Interviewer: The starting design is a 73-residue minibinder, and its target is the CRISPR-associated endoribonuclease Cas2 from Spirochaetota.

The target sequence is: MFISVVYDVVSTDSKKKISDVLKQFGLKKIMDTLYESYDFPVGKLGNLKKDISNELDMDDKLRIYQYPLESKFKVSYIEEKKWKRLSVEI

The starting design is: MTPEEQLEKDFNNVLDAAKAYRKSPAARAKLRNAFVSLVESERAVAKVFKGPVKLAVGPGRTTIELPKPFKSQ

The two are predicted to dock like this:
């Protein structure tokens, strides 16, 4: 599964913690606050979301853009440490 | 072009690039670059707009409500 993760995290400490979580899951840094994986295991997505949620503060924001093999584009996003989703037909 | 219009364009560029990303390394690079532009557009919108943003996306130009723009610092 292709995923791209982008985040807006204020604290330098939180930025490092999120960066470390993303690297532990095998994502590669493309630019500041943008990471990607072309071959992310779908079964690990839940664990990734859990670890991200544990490292963010209430005001922090993060999005996971997901492109599965089907014709749907999905966005998972976190607000106030709660995960939400939307889907876009392509 | 307003920041909102640029965000809509960049989102649609991501969708277009995502259709082809498996075809070649060049197509994957286009998708990566489209995401970079999207991140910059979201940051620009966050400087001037605090609520959710409505975008017309995809071939049917379906209206979606993108969640709150990232905070500007």
């Amino acid at each position: 599964m292709f995923i791209s993760v982008v985040y807006d995290v204020v604290s330098t400490d939180s930025k490092k913690k999120i960066s470390d979580v993303l690297k532990q899951f095998g994502l590669k840094k493309i630019m500041d606050t943008l990471y990607e994986s072309y071959d992310f295991p779908v079964g690990k997505l839940g664990n990734l979301k859990k670890d991200i949620s544990n490292e963010l503060d209430m005001d922090d924001k993060l999005r996971i853009y997901q492109y599965p093999l089907e014709s749907k584009f999905k966005v998972s996003y976190i607000e106030e440490k709660k995960w939400k989703r939307l889907s876009v037909e392509i | 072009m307003t920041p909102e219009e640029q965000l809509e364009k960049d989102f649609n560029n991501v969708l277009d690039a995502a259709k082809a990303y498996r075809k070649s390394p060049a197509a994957r690079a286009k998708l990566r670059n489209a995401f970079v532009s999207l991140v910059e557009s979201e940051r620009a919108v966050a400087k001037v707009f605090k609520g959710p943003v409505k975008l017309a996306v995809g071939p049917g130009r379906t209206t979606i409500e993108l969640p709150k723009p990232f905070k500007s610092q």

How does it sit?

Designer: Every structure and outcome here is predicted, with no input from binding measurements. The binder's first helix lies against target Y67, F73, V88 and I90. Its second helix crosses the target's strands, placing F35 and V39 on a largely hydrophobic surface, with salt bridges from binder R32 to target E36 and binder E42 to target R63. Near the binder's C-terminus, a loop forms backbone hydrogen bonds with target R63 and D8.

Interviewer: In your view, is F35M with P69L a gain or a loss for binding?

Designer: A predicted gain. In the second helix, methionine keeps phenylalanine's contacts with target S4 and Y65, trading F2 and F73 for L34. In the C-terminal loop, proline only grazes the target, whereas leucine settles against its V6, K61, L62 and R63. That fuller packing may help, though neither replacement can be credited alone. Both carry forward.

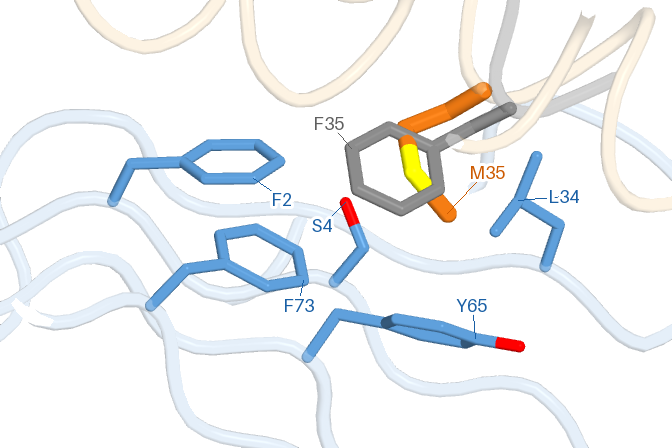
F35M is shown with target F2, S4, L34, Y65 and F73, with the old side chain gray, the new one orange and target residues blue. In every panel, a dashed line is a polar contact in that particular model; the text goes by what most predictions agree on, which may be fewer bonds.

Interviewer: Does R28D with K71F damage binding?

Designer: It does; predicted binding suffers against the best design so far. Aspartate in the second helix still touches target Y38 but loses the backbone hydrogen bond there. In the loop, phenylalanine meets target K61 and keeps the backbone bond to D8, but cannot form lysine's salt bridge with it. Either loss could matter, and neither replacement stays.

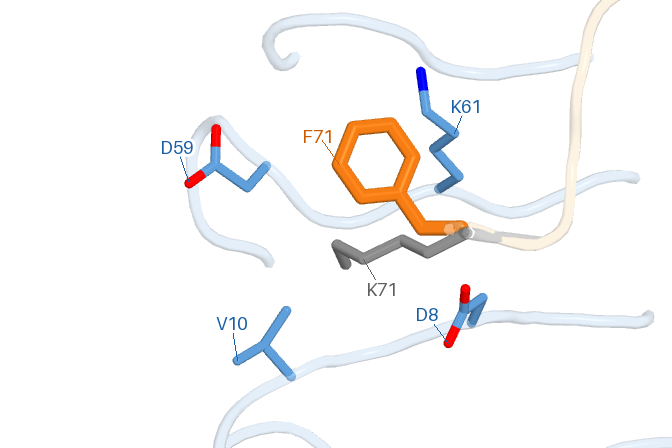
K71F is shown with target D8, V10, D59 and K61.

Interviewer: How do R28W and L69E together alter the interaction?

Designer: The modelled interaction is diminished, so both are dropped. Tryptophan touches target F2 and Y38, without the hydrogen bond to Y38. Glutamate gains a salt bridge to target R63 and a hydrogen bond to the L62 backbone, but gives up leucine's packing on V6 and K61. Those polar contacts may not repay the cost of removing water from a charge, although tryptophan could also be responsible.

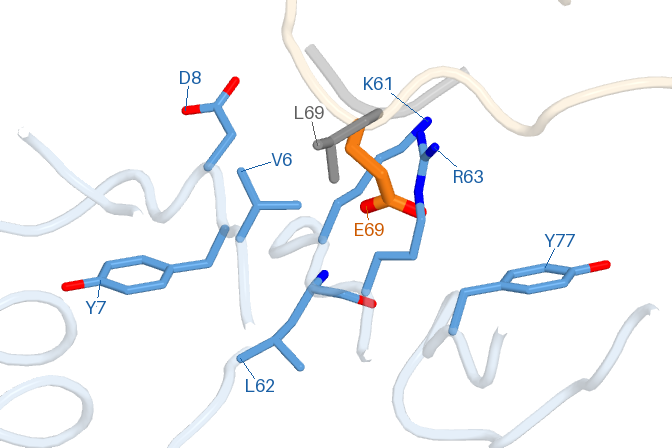
L69E is shown with target V6, Y7, D8, K61, L62, R63 and Y77.

Interviewer: What is the verdict on A29T: tighter, looser or the same?

Designer: About the same, as predicted binding goes. Neither alanine nor threonine at this second-helix position keeps in contact with the target, which probably explains the indifference. Alanine stays.

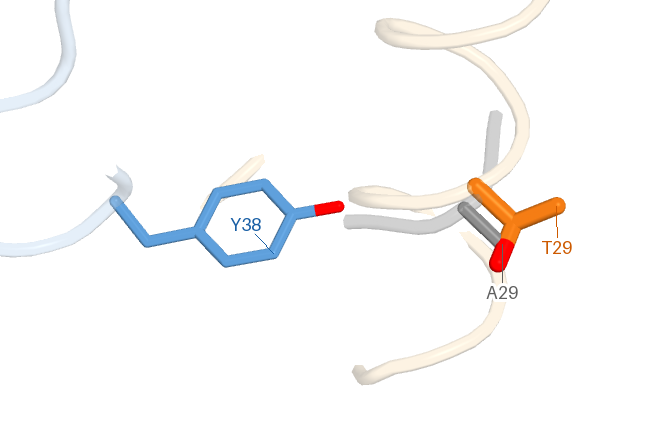
A29T is shown with target Y38.

Interviewer: Does K19R with A27G give better affinity than the best design so far?

Designer: Yes, better predicted affinity, and both are kept. Arginine in the first helix rests on target I90, as lysine does, while loop position 27 has no lasting target contact before or after. A few contacts elsewhere even disappear, including binder Y21 against target Y67, so the contacts do not explain the gain.

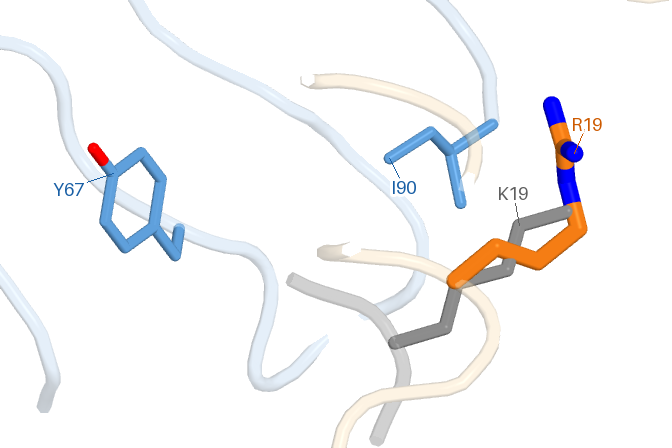
K19R is shown with target Y67 and I90.

Interviewer: Does V14D with E42Y enhance binding?

Designer: No, it greatly reduces predicted binding, leaving no reliable bound arrangement. Aspartate puts a charge where first-helix valine lies against target F73. Tyrosine removes the glutamate that pairs with target R63 and hydrogen-bonds to Y65. Either could be disruptive, and both are discarded.

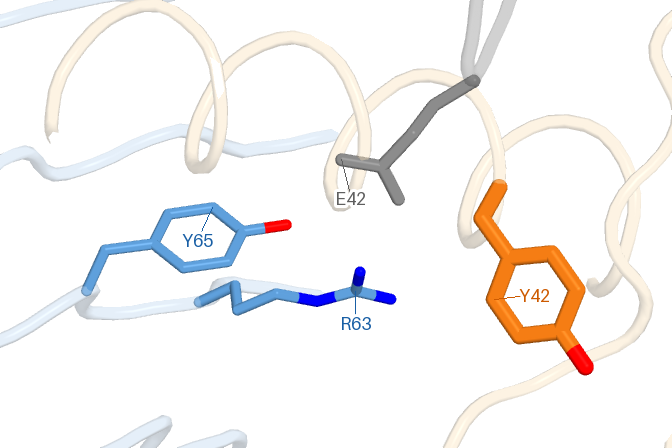
E42Y, laid onto the earlier design's pose, is shown with target R63 and Y65.

Interviewer: Would you call R19Y a gain or a loss?

Designer: A loss, by the prediction. Arginine lies against target I90, while tyrosine hardly reaches it. A long, flexible side chain may follow this surface better than a rigid ring, so arginine remains.

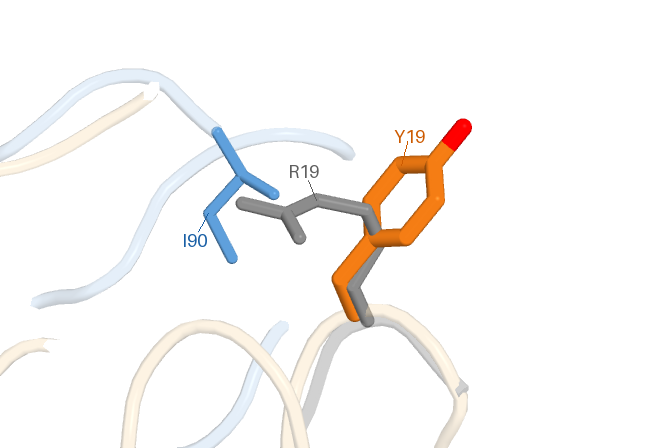
R19Y is shown with target I90.

Interviewer: Is V36E damaging to binding?

Designer: It is; computed binding suffers. The binder's valine, in the second helix, touches target M31, and glutamate touches both M31 and I30. These are hydrophobic neighbours, so the extra contact probably fails to offset placing a charge beside them. Valine stays.

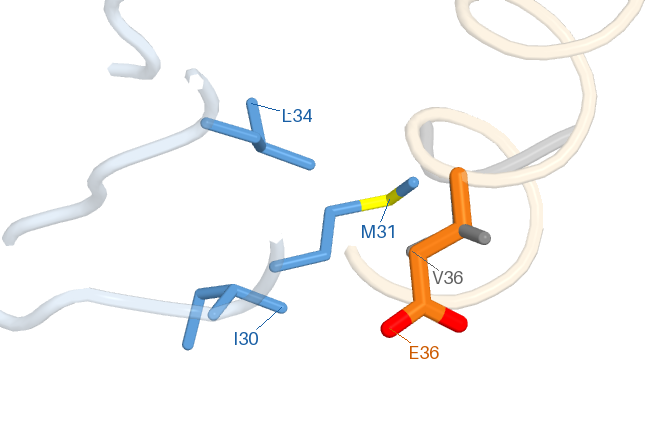
V36E is shown with target I30, M31 and L34.

Interviewer: What do L15I and M35I together do to the interaction?

Designer: They diminish it in the model. In the first helix, isoleucine keeps target I90 but loses F73. At binder position 35, it keeps target L34, Y65 and Y67 but loses S4. Isoleucine branches close to the backbone and may lack the reach needed at one or both sites. Neither is kept.

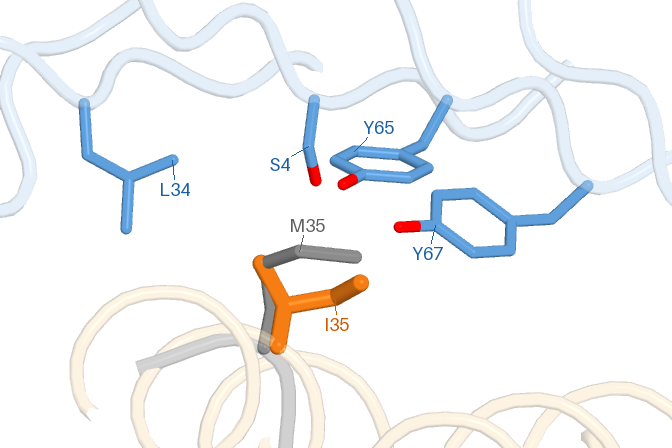
M35I is shown with target S4, L34, Y65 and Y67.

Interviewer: Is binding with A18Y tighter, looser or the same?

Designer: Tighter, according to the prediction. Alanine in the first helix only brushes target F73 and I90. Tyrosine packs against both, plus Y67 and P68, and hydrogen-bonds to the target backbone at P68, S71 and F73. Binder Y21 and R22 also gain contacts, though binder V57 and I64 leave target V88. The ring seems to fill spare room while its hydroxyl finds polar partners. This becomes the best design so far.

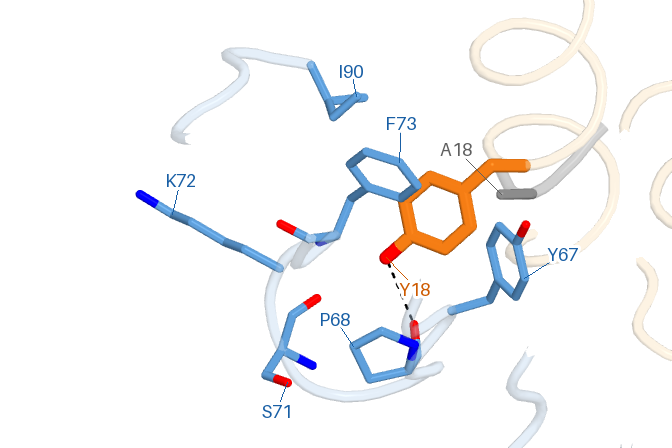
A18Y is shown with target Y67, P68, S71, K72, F73 and I90.

Interviewer: Does R19K improve affinity over that design?

Designer: No, its predicted affinity is much poorer. Lysine keeps the charge but scarcely touches target I90. Neighbouring binder Y18 also shifts, losing its packing on target F73 and its bond to S71 while gaining one to L69. Arginine may help seat this part of the helix, and it is retained.

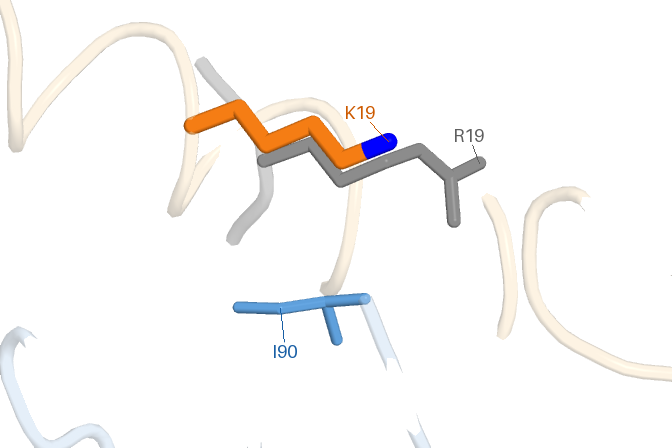
R19K is shown with target I90.

Interviewer: Is binding enhanced by M35I with P67Q?

Designer: No, predicted binding falls sharply, and the binder cannot be placed with confidence. The replacements remove methionine from target S4, L34, Y65 and Y67, and a loop proline that touches target Y77 and makes a backbone bond to R63. Glutamine might loosen a loop that proline holds in shape, but the two effects cannot be separated. Both are dropped.

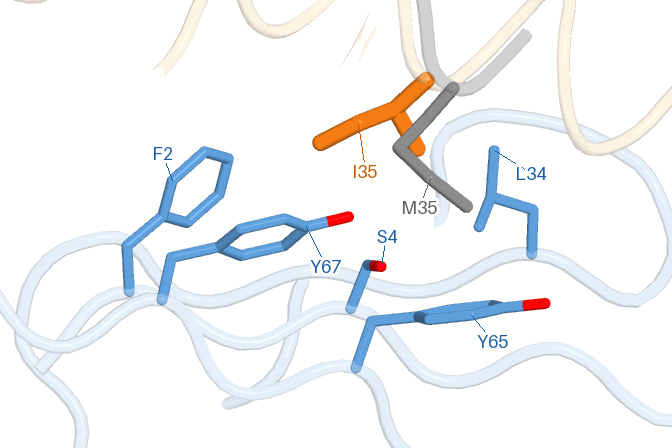
M35I is shown with target F2, S4, L34, Y65 and Y67.

Interviewer: Do you see E42R as a gain or a loss?

Designer: A large predicted loss, with no dependable pose. The binder's glutamate forms a salt bridge with target R63, and arginine would bring like charges together there. Tyrosine at this position also belongs to a design that fares far worse, consistent with a need for the acid. Glutamate stays.

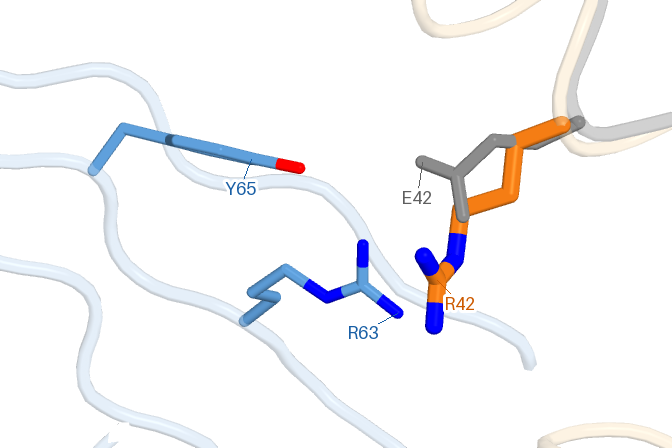
E42R, laid onto the earlier design's pose, is shown with target R63 and Y65.

Interviewer: Does R32M harm binding?

Designer: It does; modelled binding suffers badly. From the second helix, arginine touches target I30, forms a salt bridge with E36 and hydrogen-bonds to Y38. Methionine keeps only the I30 contact, and binder Y18 and Y21 lose contacts too. The charged tip appears to matter as well as the length, so arginine remains.

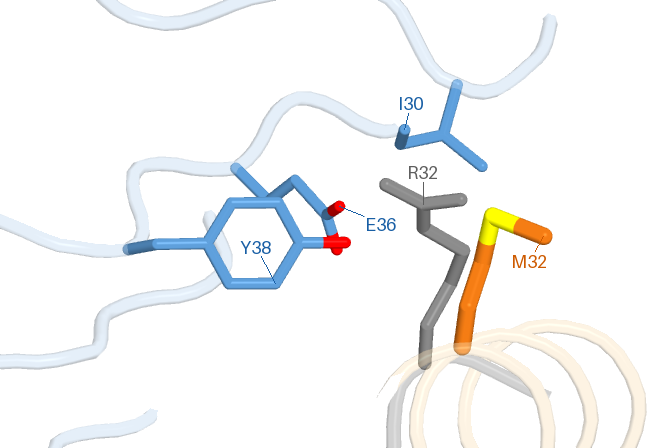
R32M is shown with target I30, E36 and Y38.

Interviewer: How does Y18F with E40I change the interaction?

Designer: The predicted interaction is greatly diminished. Phenylalanine touches target F2, Y67 and F73, but loses P68, I90 and tyrosine's hydrogen bonds to the target backbone. In the second helix, position 40 goes from skimming target M31 to having no lasting contact. The missing hydroxyl is the likelier cause, though it is not isolated. Neither replacement carries forward.

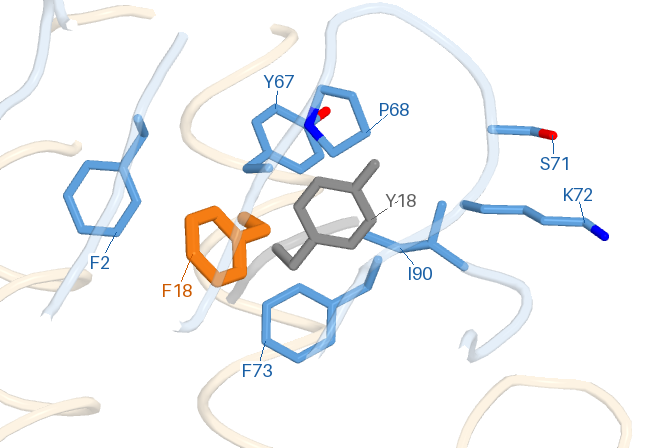
Y18F is shown with target F2, Y67, P68, S71, K72, F73 and I90.

Interviewer: Your verdict on L15E with E65L: tighter, looser or the same?

Designer: Far looser in the prediction, with no trustworthy placement. Binder L15 sits among target F73, V88 and I90, an unfavorable setting for a charge. Binder E65, in the second strand, has only a marginal contact with target L86. That points toward L15E without proving it, and both are discarded.

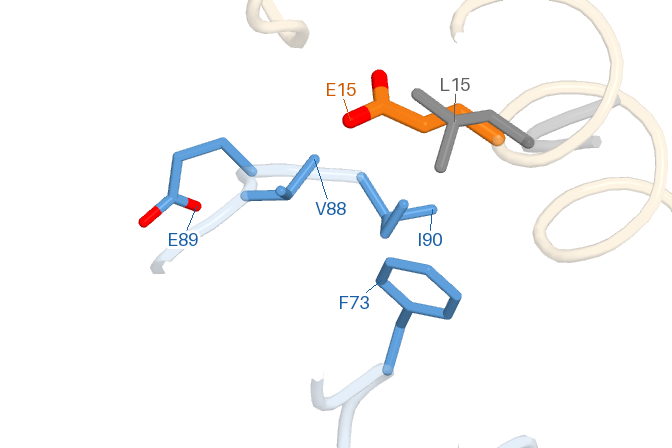
L15E, laid onto the earlier design's pose, is shown with target F73, V88, E89 and I90.

Interviewer: Does S37N give better affinity than the best design so far?

Designer: Yes, better computed affinity, and it is kept. Neither serine nor asparagine at this second-helix position stays in touch with the target, and binder K68 loses a backbone bond to target K61. The contacts offer no explanation for the gain.

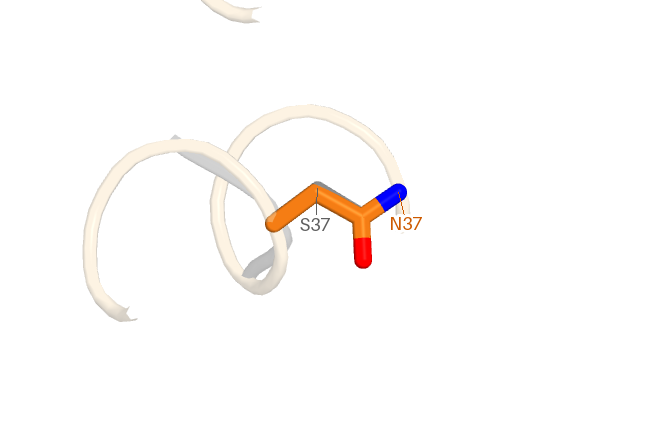
S37N is shown, with no target residue close enough to be drawn.

Interviewer: Does Y21A enhance binding?

Designer: No, it strongly reduces predicted binding. This first-helix tyrosine lies against target F2, Y67 and L69, and alanine holds none of those contacts. Binder Y18 also loses contacts with target P68 and S71. New packing of binder F11 and V14 on target F73 apparently cannot replace the ring, so tyrosine stays.

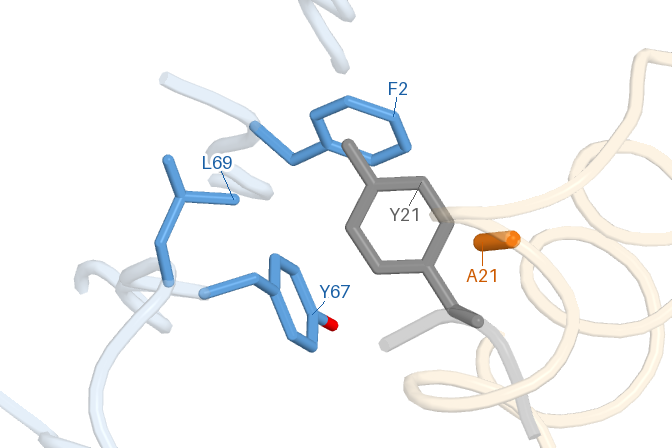
Y21A is shown with target F2, Y67 and L69.

Interviewer: Is K71V a gain or a loss, in your view?

Designer: A large loss, as modelled. Valine preserves the loop's backbone bond to target D8 but loses lysine's packing on V10. It also removes a positive charge near D8. Length, charge or both may matter, which would fit the design containing K71F too. Lysine remains.

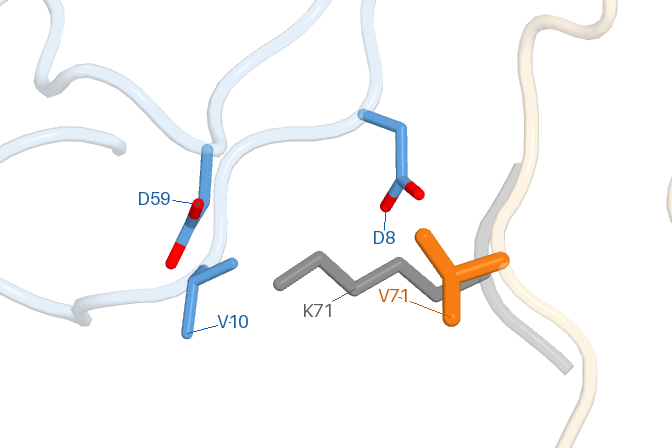
K71V is shown with target D8, V10 and D59.

Interviewer: Which design is best overall?

Designer: The one combining A18Y, K19R, A27G, F35M, S37N and P69L. It is predicted to bind far better than the start, and its modelled interface is confident.

Its sequence is: MTPEEQLEKDFNNVLDAYRAYRKSPAGRAKLRNAMVNLVESERAVAKVFKGPVKLAVGPGRTTIELPKLFKSQ

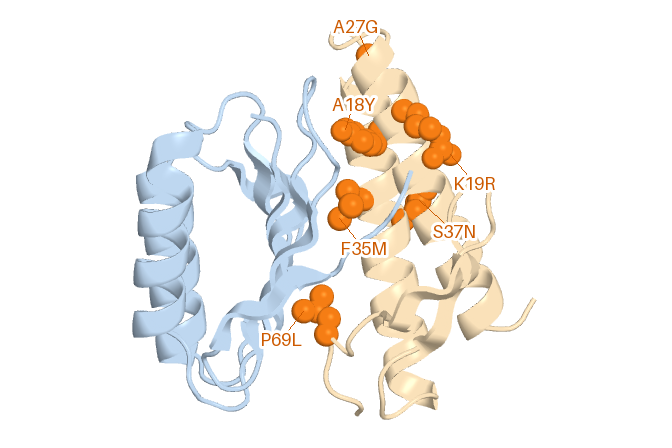
The final complex is shown with the target pale blue, the binder pale orange and the side chains that differ from the start as orange spheres.

Interviewer: What does this target want from a binder?

Designer: The predictions favor hydrophobic and aromatic coverage from the first helix: L15 against target F73, V88 and I90, Y21 against target F2, Y67 and L69, and Y18 combining ring packing with hydrogen bonds to the target backbone. At binder position 19, they prefer arginine to lysine or tyrosine.

On the second helix, they favor complementary charges, with binder R32 facing target E36 and binder E42 facing target R63. Between these, the binder's M35 and V36 supply nonpolar packing. In the C-terminal loop, they favor keeping the backbone bonds to target R63 and D8, with lysine at binder position 71 and leucine at 69. The evidence for L15, M35 and L69 comes only from paired replacements.

They disfavor putting acids against hydrophobic patches, breaking either salt bridge, and shortening binder Y21 or K71. Even a replacement that keeps the charge or adds a contact can lower predicted binding if it fits its surroundings less well.